# Fitting a helical minibinder to an AAA lid domain

This site mixes two kinds of chemistry. Nonpolar side chains on the target's helices offer surface to bury, but arginines and a histidine lie close by, and covering those without supplying polar partners is costly. A binder has to accommodate both.

The target is a bacterial ChlI/MoxR AAA lid domain-containing protein: MFNIKVDYPSEEEEFEIVDTTTSREAATPVNVLSADDIVNIQRLIRRVPVSEHVLKYAVKLVRTSRDENLDDIGGYLSWGAGPRAGQYLILGSKARAIMMGRTTCDIEDVRAVAYPVLRHRLVTNFRAEADGVTADDLIGRLLEKVEP

The starting design is a 72-residue minibinder with four helices: GDFEELERIFKRIDRKVKEKDYKEALKLLIKFLLKAYRAFKRSKSKRKKKILIEYMAAALAAFGSNENILNQ

Here is the predicted structure of the unmutated complex.
């Protein structure tokens, strides 16, 4: 069992991961992470609740990335995001919520992690290379096209 | 730069999880998180800090996607 402590001068500026499995003092520096710390963090992430609305949004992003009829997105892809990409988006959203000191995740968390999560799940085609269109460009278009 | 190296480690984490080499994936995740957190603490850019949080979240997601990970 572990606790997460987050210091809040602002959401973007700092966070702190504390190993509390032994009730150690909060002065333990975050630049030392054990395997047990990671297991405990992963268990906490899985306990973060997610609404049906947020789940549906993540699924819609993934499905839209596979829509071959969208020439400005699918026309640049050999492969859209696979079926597990939705799980990656939700787990990443829960992880971001925890790092930001929240107990729930929302649409903004999905949108924020979409870039690092989907960047490695989309396979651009030769047309994308010829036109100078990157996976990040396509993720941006995806986020614009899919309404929460 | 920091993001190029983080991207390389991220791809290795993802590959090791797919290969079910969870011991190596965990070592890579710890390396990734420490590197990203140190960059976060040193950065004066709000934009860079935001992206580093997103990277750490994505790496935790990539590692945690398999239920067997908790058996490591």
């Amino acid at each position: 069992m572990f606790n997460i402590k987050v210091d809040y001068p602002s959401e973007e500026e700092e966070f702190e991961i504390v190993d509390t499995t032994t009730s150690r003092e909060a002065a333990t520096p975050v630049n030392v992470l054990s395997a047990d710390d990671i297991v405990n963090i992963q268990r906490l992430i899985r306990r973060v609740p997610v609404s049906e609305h947020v789940l549906k949004y993540a699924v819609k992003l993934v499905r839209t990335s596979r829509d071959e009829n969208l020439d400005d997105i699918g026309g640049y892809l050999s492969w859209g995001a696979g079926p597990r990409a939705g799980q990656y988006l939700i787990l990443g959203s829960k992880a971001r919520a925890i790092m930001m000191g929240r107990t729930t995740c929302d649409i903004e968390d999905v949108r924020a992690v979409a870039y690092p999560v989907l960047r490695h799940r989309l396979v651009t085609n030769f047309r994308a290379e010829a036109d100078g269109v990157t996976a990040d460009d396509l993720i941006g278009r995806l986020l614009e096209k899919v309404e929460p | 730069g920091d993001f190029e190296e983080l991207e390389r480690i991220f791809k290795r984490i993802d590959r090791k999880v797919k290969e079910k080499d969870y011991k190596e994936a965990l070592k890579l995740l710890i390396k990734f998180l420490l590197k990203a957190y140190r960059a976060f603490k040193r950065s004066k850019s709000k934009r860079k800090k935001k992206i580093l949080i997103e990277y750490m979240a994505a790496a935790l997601a990539a590692f945690g996607s398999n239920e067997n990970i908790l058996n490591q």

All structures and binding effects here are predictions, and none has been measured. Each round mutates the baseline, the best design so far, and is compared with it. Mutations are always in the binder, and target residues are marked as such.

## Helix 3 and the helices beside it

Round 1 combines I53K and S65I. I53 rests on target M99 and M100, while S65 makes backbone hydrogen bonds with target R84 and Q87 and touches target Y88. Computed binding drops sharply. K53 still meets both methionines, and I65 lies against target R84, Q87, Y88 and L91 without the hydrogen bonds. Either a charge on a nonpolar patch or the loss of those bonds could be responsible.

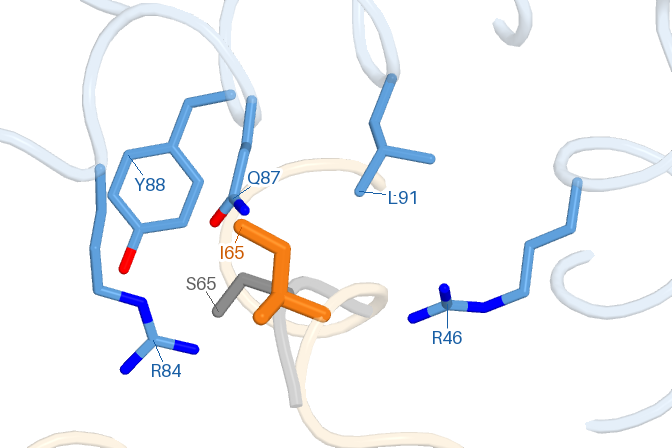
S65I beside target R84, Q87 and Y88, with the old side chain in gray, the new one in orange and target residues in blue. Only one of the repeated predictions is pictured each time, with dashes for its possible hydrogen bonds; a bond that most other predictions lack is treated as absent in the text.

Round 2 tries L60V. The leucine sits against target I41, I45 and A95, and makes a backbone hydrogen bond with target Q42. The variant is far inferior by the score. Valine keeps the bond but loses the nonpolar contacts, and the binder shifts. The shorter side chain probably cannot reach into this pocket.

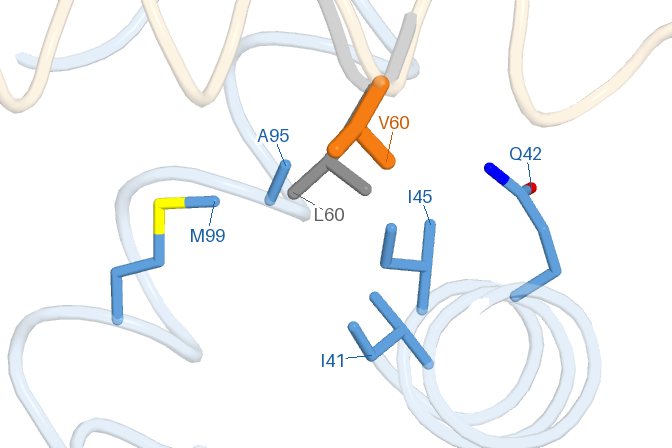
L60V among target I41, Q42, I45 and A95.

Round 3 pairs F10G in helix 1 with I30E in helix 2, where the old residues touch target H120 and I38, respectively. Computed binding goes down a long way. G10 has no steady contact, E30 lies against target L33 and I38, and the pose moves. Removing a ring, putting glycine in a helix and pressing a carboxylate against hydrocarbon are all plausible costs.

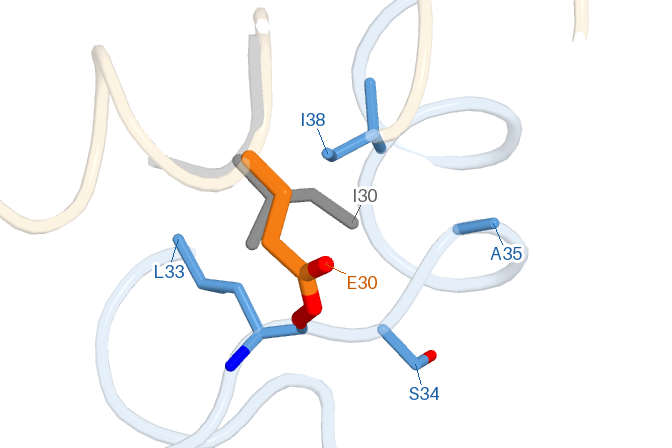
I30E near target L33 and I38.

## The edges of the interface

N66D and E67D make up round 4. Both original residues graze target R46, and N66 also brushes target R84. Computed binding is essentially unchanged, so the baseline stays. D67 forms a salt bridge with target R46, D66 hardly touches it, and binder Y55 loses contact with target P116. An ion pair at the edge may gain little because water already solvates both charges.

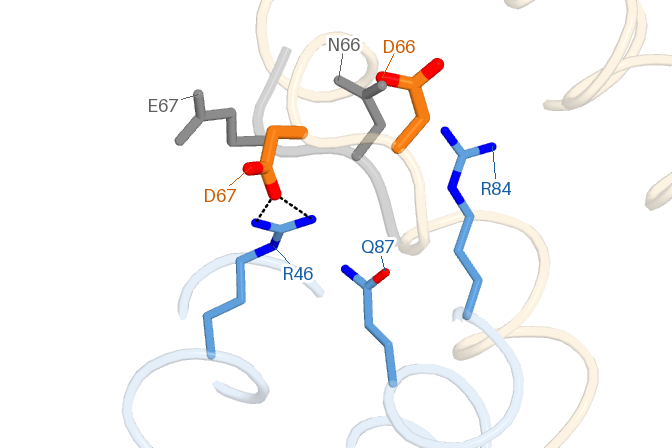
N66D and E67D near target R46, R84 and Q87.

In round 5, E7A replaces a glutamate that forms a salt bridge with target R119 and a hydrogen bond with target H120. By the score, the result is much inferior. Alanine holds no steady contact, and binder S65 loses its bond to target R84. With a single mutation involved, the likely lesson is that this basic patch needs an acidic partner.

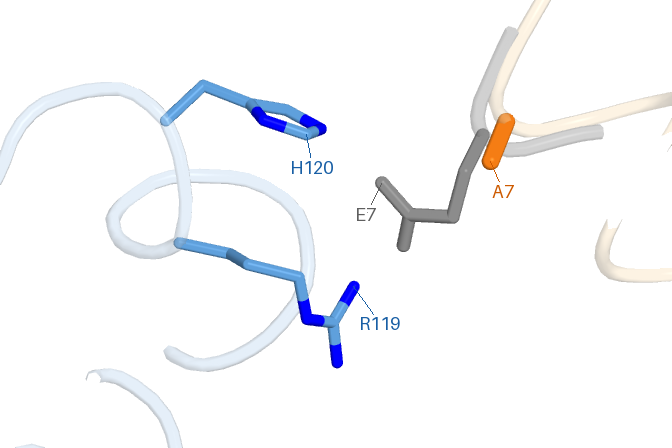
E7A opposite target R119 and H120.

## Helix 2

Round 6 brings L26M and I30V. Both old residues lean on target I38, and L26 also meets target A35. Computed binding falls steeply. The new residues keep the same partners, but the pose shifts, binder F63 leaves target I38, and binder K50 comes near the like charge of target R96. Even conservative swaps can apparently reseat a binder, though neither is tested alone.

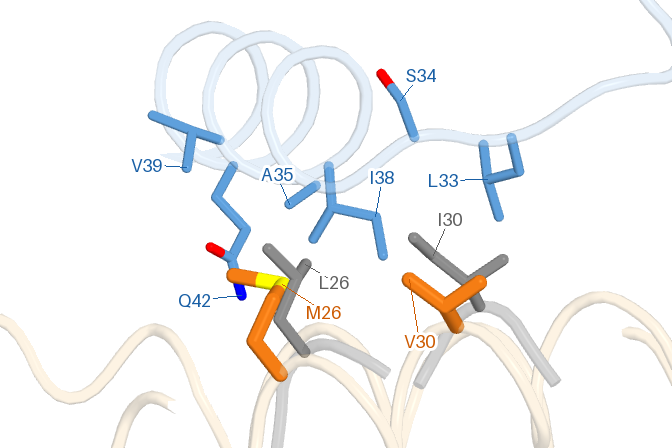
L26M and I30V beside target L33, A35 and I38.

## The middle of helix 3

Round 7 tests A57Y, at an alanine lying against target A95 and R96. The design is far inferior by the score. No reliable pose emerges, so the new contacts are unknown. A tyrosine ring probably cannot fit where the helices approach so closely.

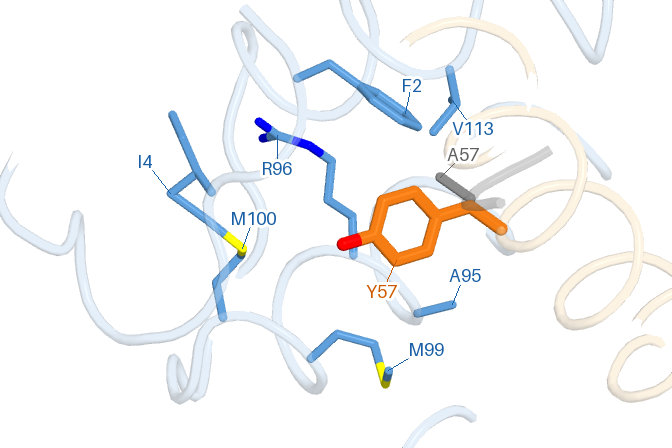
A57Y with target A95, R96, M99 and M100.

Next door, round 8 makes A58K, where alanine touches target P116. Computed binding goes down heavily, and the model cannot place the binder with confidence. Lysine may be too long for the space, and its charge would sit near target R119.

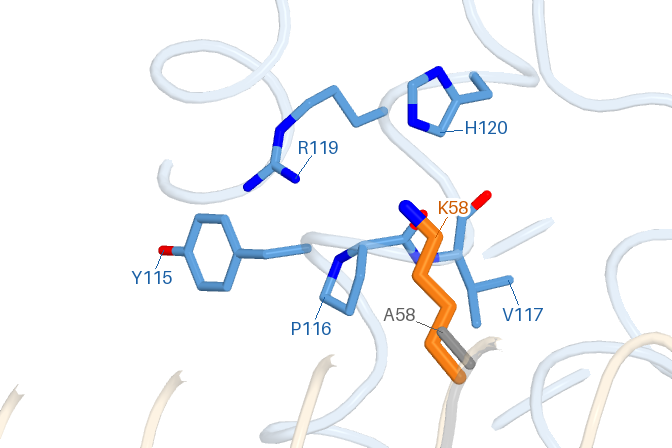
A58K, laid onto the earlier design's pose, near target P116, V117 and R119.

Round 9 joins I53K to A57V, changing the contacts with target M99 and M100 and with target A95 and R96. The pair proves much inferior by the score and yields no trustworthy pose. Crowding at position 57 would agree with round 7, but I53K also appears in the poor result of round 1, so valine cannot be singled out.

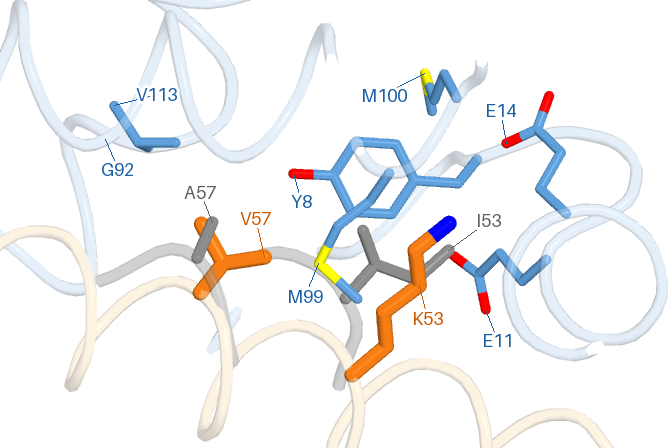
A57V and I53K with target G92, M99, M100 and V113.

Round 10 introduces K11R and E54N. K11 lies against target H120, and E54 against target A112. Computed binding goes up, and both mutations enter the baseline. R11 keeps the histidine contact. N54 stays on target A112 and adds hydrogen bonds to its backbone and to target R96, although binder Y55 loses target P116. An amide can both donate and accept hydrogen bonds, which may suit this spot, but the arginine could also contribute.

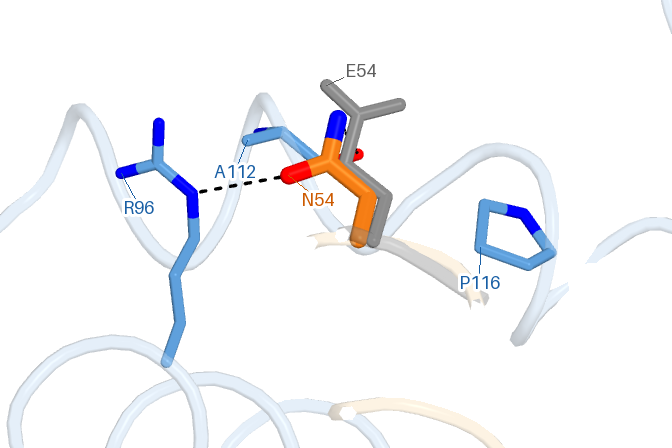
E54N beside target R96, A112 and P116.

Round 11 makes A61S, at an alanine touching target L91. A large fall in computed binding follows. Serine contacts target Y88 and L91 and hydrogen bonds to the Y88 backbone, but binder E7, F63 and S65 each lose an interaction. The new bond probably does not repay the cost of burying a hydroxyl and disturbing the fit.

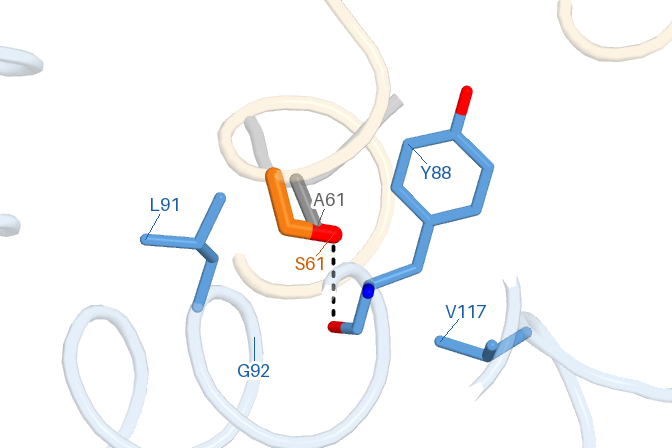
A61S among target Y88, L91, G92 and V117.

## Helices 4, 1 and 3

E67P, in round 12, replaces a glutamate that only skims target R46. The variant is about level by the score and is not kept. Proline makes no steady contact, while binder F40 and I53 pick up target F15. Together with round 4, this suggests that position 67 contributes little.

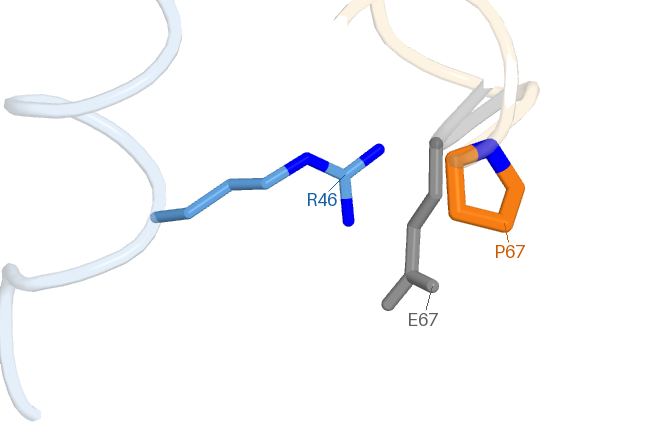
E67P near target R46.

Round 13 combines E7D with A62V. E7 has its salt bridge to target R119 and hydrogen bond to target H120, whereas A62 has no steady partner. This design is superior by the score and becomes the baseline. D7 keeps the salt bridge and touches the histidine without the hydrogen bond, and V62 lightly contacts target Y88 and R121. The shorter acid evidently serves, and valine may fill spare space, but their shares of the gain are unknown.

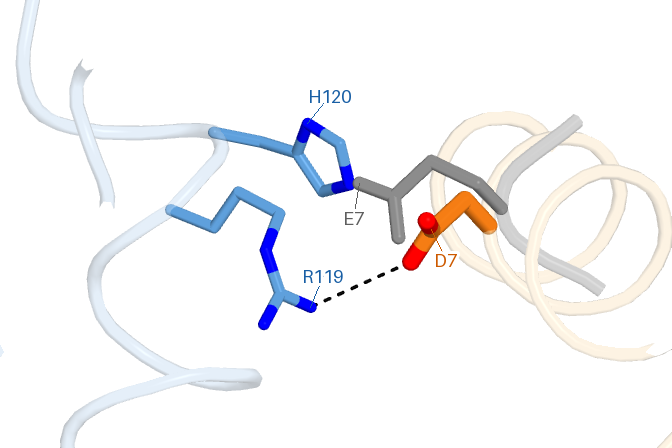
E7D opposite target R119 and H120.

## Along helix 3 to its end

Round 14 tries N54Y, replacing the asparagine that hydrogen bonds to target R96 and the backbone of target A112. Computed binding declines sharply, with no dependable pose. Tyrosine is probably too bulky to reproduce the amide's close polar fit.

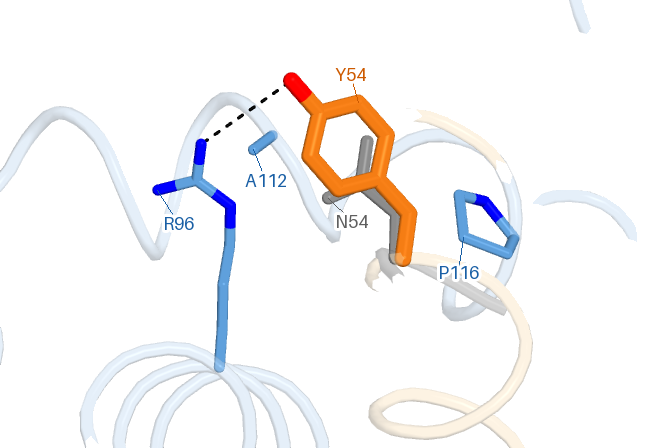
N54Y with target R96, A112 and P116.

Round 15 puts A58P at the alanine facing target P116. The score marks it as far inferior. Proline touches target V113, P116 and V117, but the binder shifts and its L34, L60 and A61 each lose a contact. Proline lacks a backbone NH and may distort the helix. Like lysine, it also needs more room than alanine.

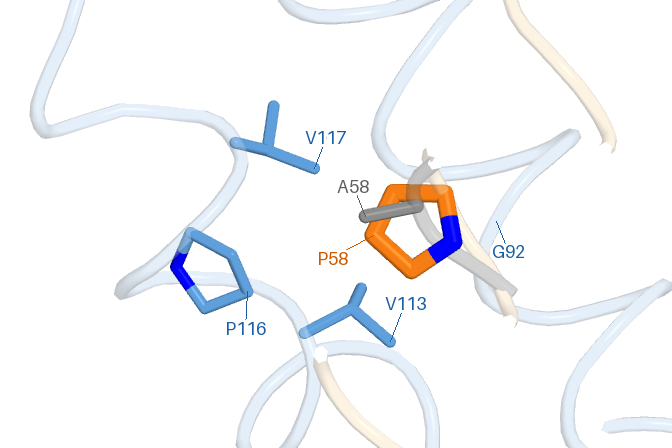
A58P against target V113, P116 and V117.

Round 16 couples L60I with F63E. L60 occupies the pocket of target I41, I45 and A95, and F63 rests on target I38. Computed binding is much lower. I60 only grazes its neighbours, E63 hydrogen bonds to target Q42, the pose moves, and binder D7 loses its salt bridge. As with valine, branching near the backbone may fit position 60 poorly, though losing the ring at 63 could matter too.

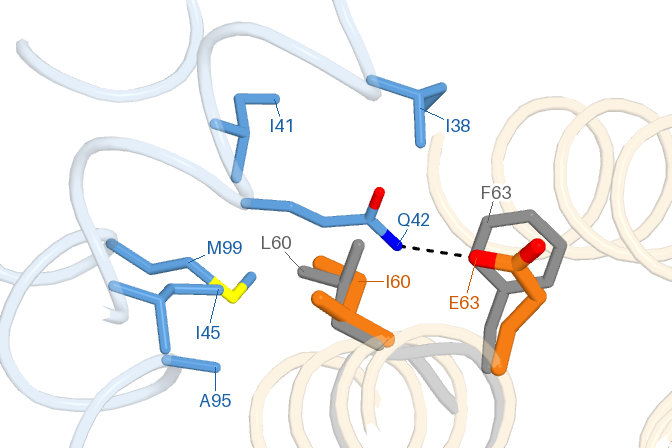
L60I and F63E around target I38, I41, Q42 and I45.

V62D and F63V follow in round 17. V62 brushes target Y88 and R121, and F63 lies on target I38. The variant is inferior by the score. D62 gains a salt bridge with target R121, while V63 leaves target I38 and scarcely reaches target Q42. The ion pair seems not to offset the loss of nonpolar bulk at one or both positions.

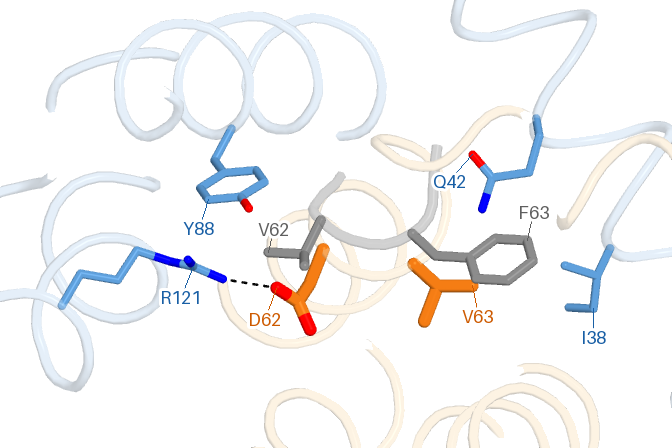
V62D and F63V with target I38, Q42, Y88 and R121.

Round 18 makes F63Y alone, adding a hydroxyl to the ring that meets target I38. Computed binding rises, and the mutation is kept. Y63 itself only skims target R121. Binder L33 gains target I38, A57 gains target G92 and A58 gains target V117, while binder D14 loses its salt bridge to target R121 and L26 and L60 each lose a contact. Helix 3 may seat better, but the tyrosine's own contacts do not explain the gain.

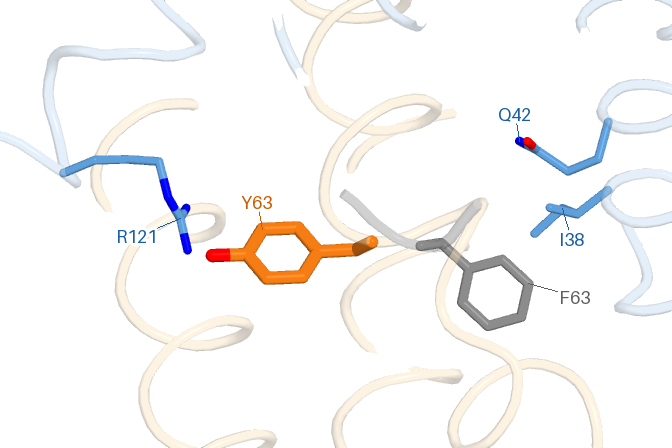
F63Y with target I38, Q42 and R121.

## The assembled interface

The best design carries E7D, K11R, E54N, A62V and F63Y. It is far superior to the start by the score, and its interface is predicted with confidence.

Its sequence is: GDFEELDRIFRRIDRKVKEKDYKEALKLLIKFLLKAYRAFKRSKSKRKKKILINYMAAALAVYGSNENILNQ

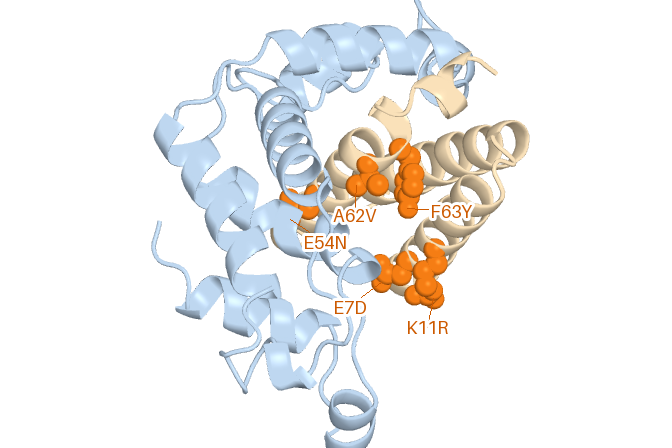
The whole final complex, with the target in pale blue, the binder in pale orange and side chains that differ from the start as orange spheres.

The predictions favor a closely fitted helix 3, with alanine at binder positions 57, 58 and 61 against target G92, A95, P116, V117, Y88 and L91. Leucine suits position 60, beside target I41. Results from paired mutations also support nonpolar residues at 53, on target M99 and M100, and at 62, by target Y88 and V117, along with the original helix 2 face toward target L33, A35 and I38. Tyrosine is preferred at 63.

Among polar contacts, the predictions favor an acid at binder position 7 for target R119 and, less certainly, asparagine at 54 for target R96. Position 67 appears tolerant. They disfavor bulk at 54, 57 or 58, proline at 58, a hydroxyl at 61 and valine or probably isoleucine at 60. An extra hydrogen bond or salt bridge is not expected to improve binding if it comes at the expense of the close nonpolar fit.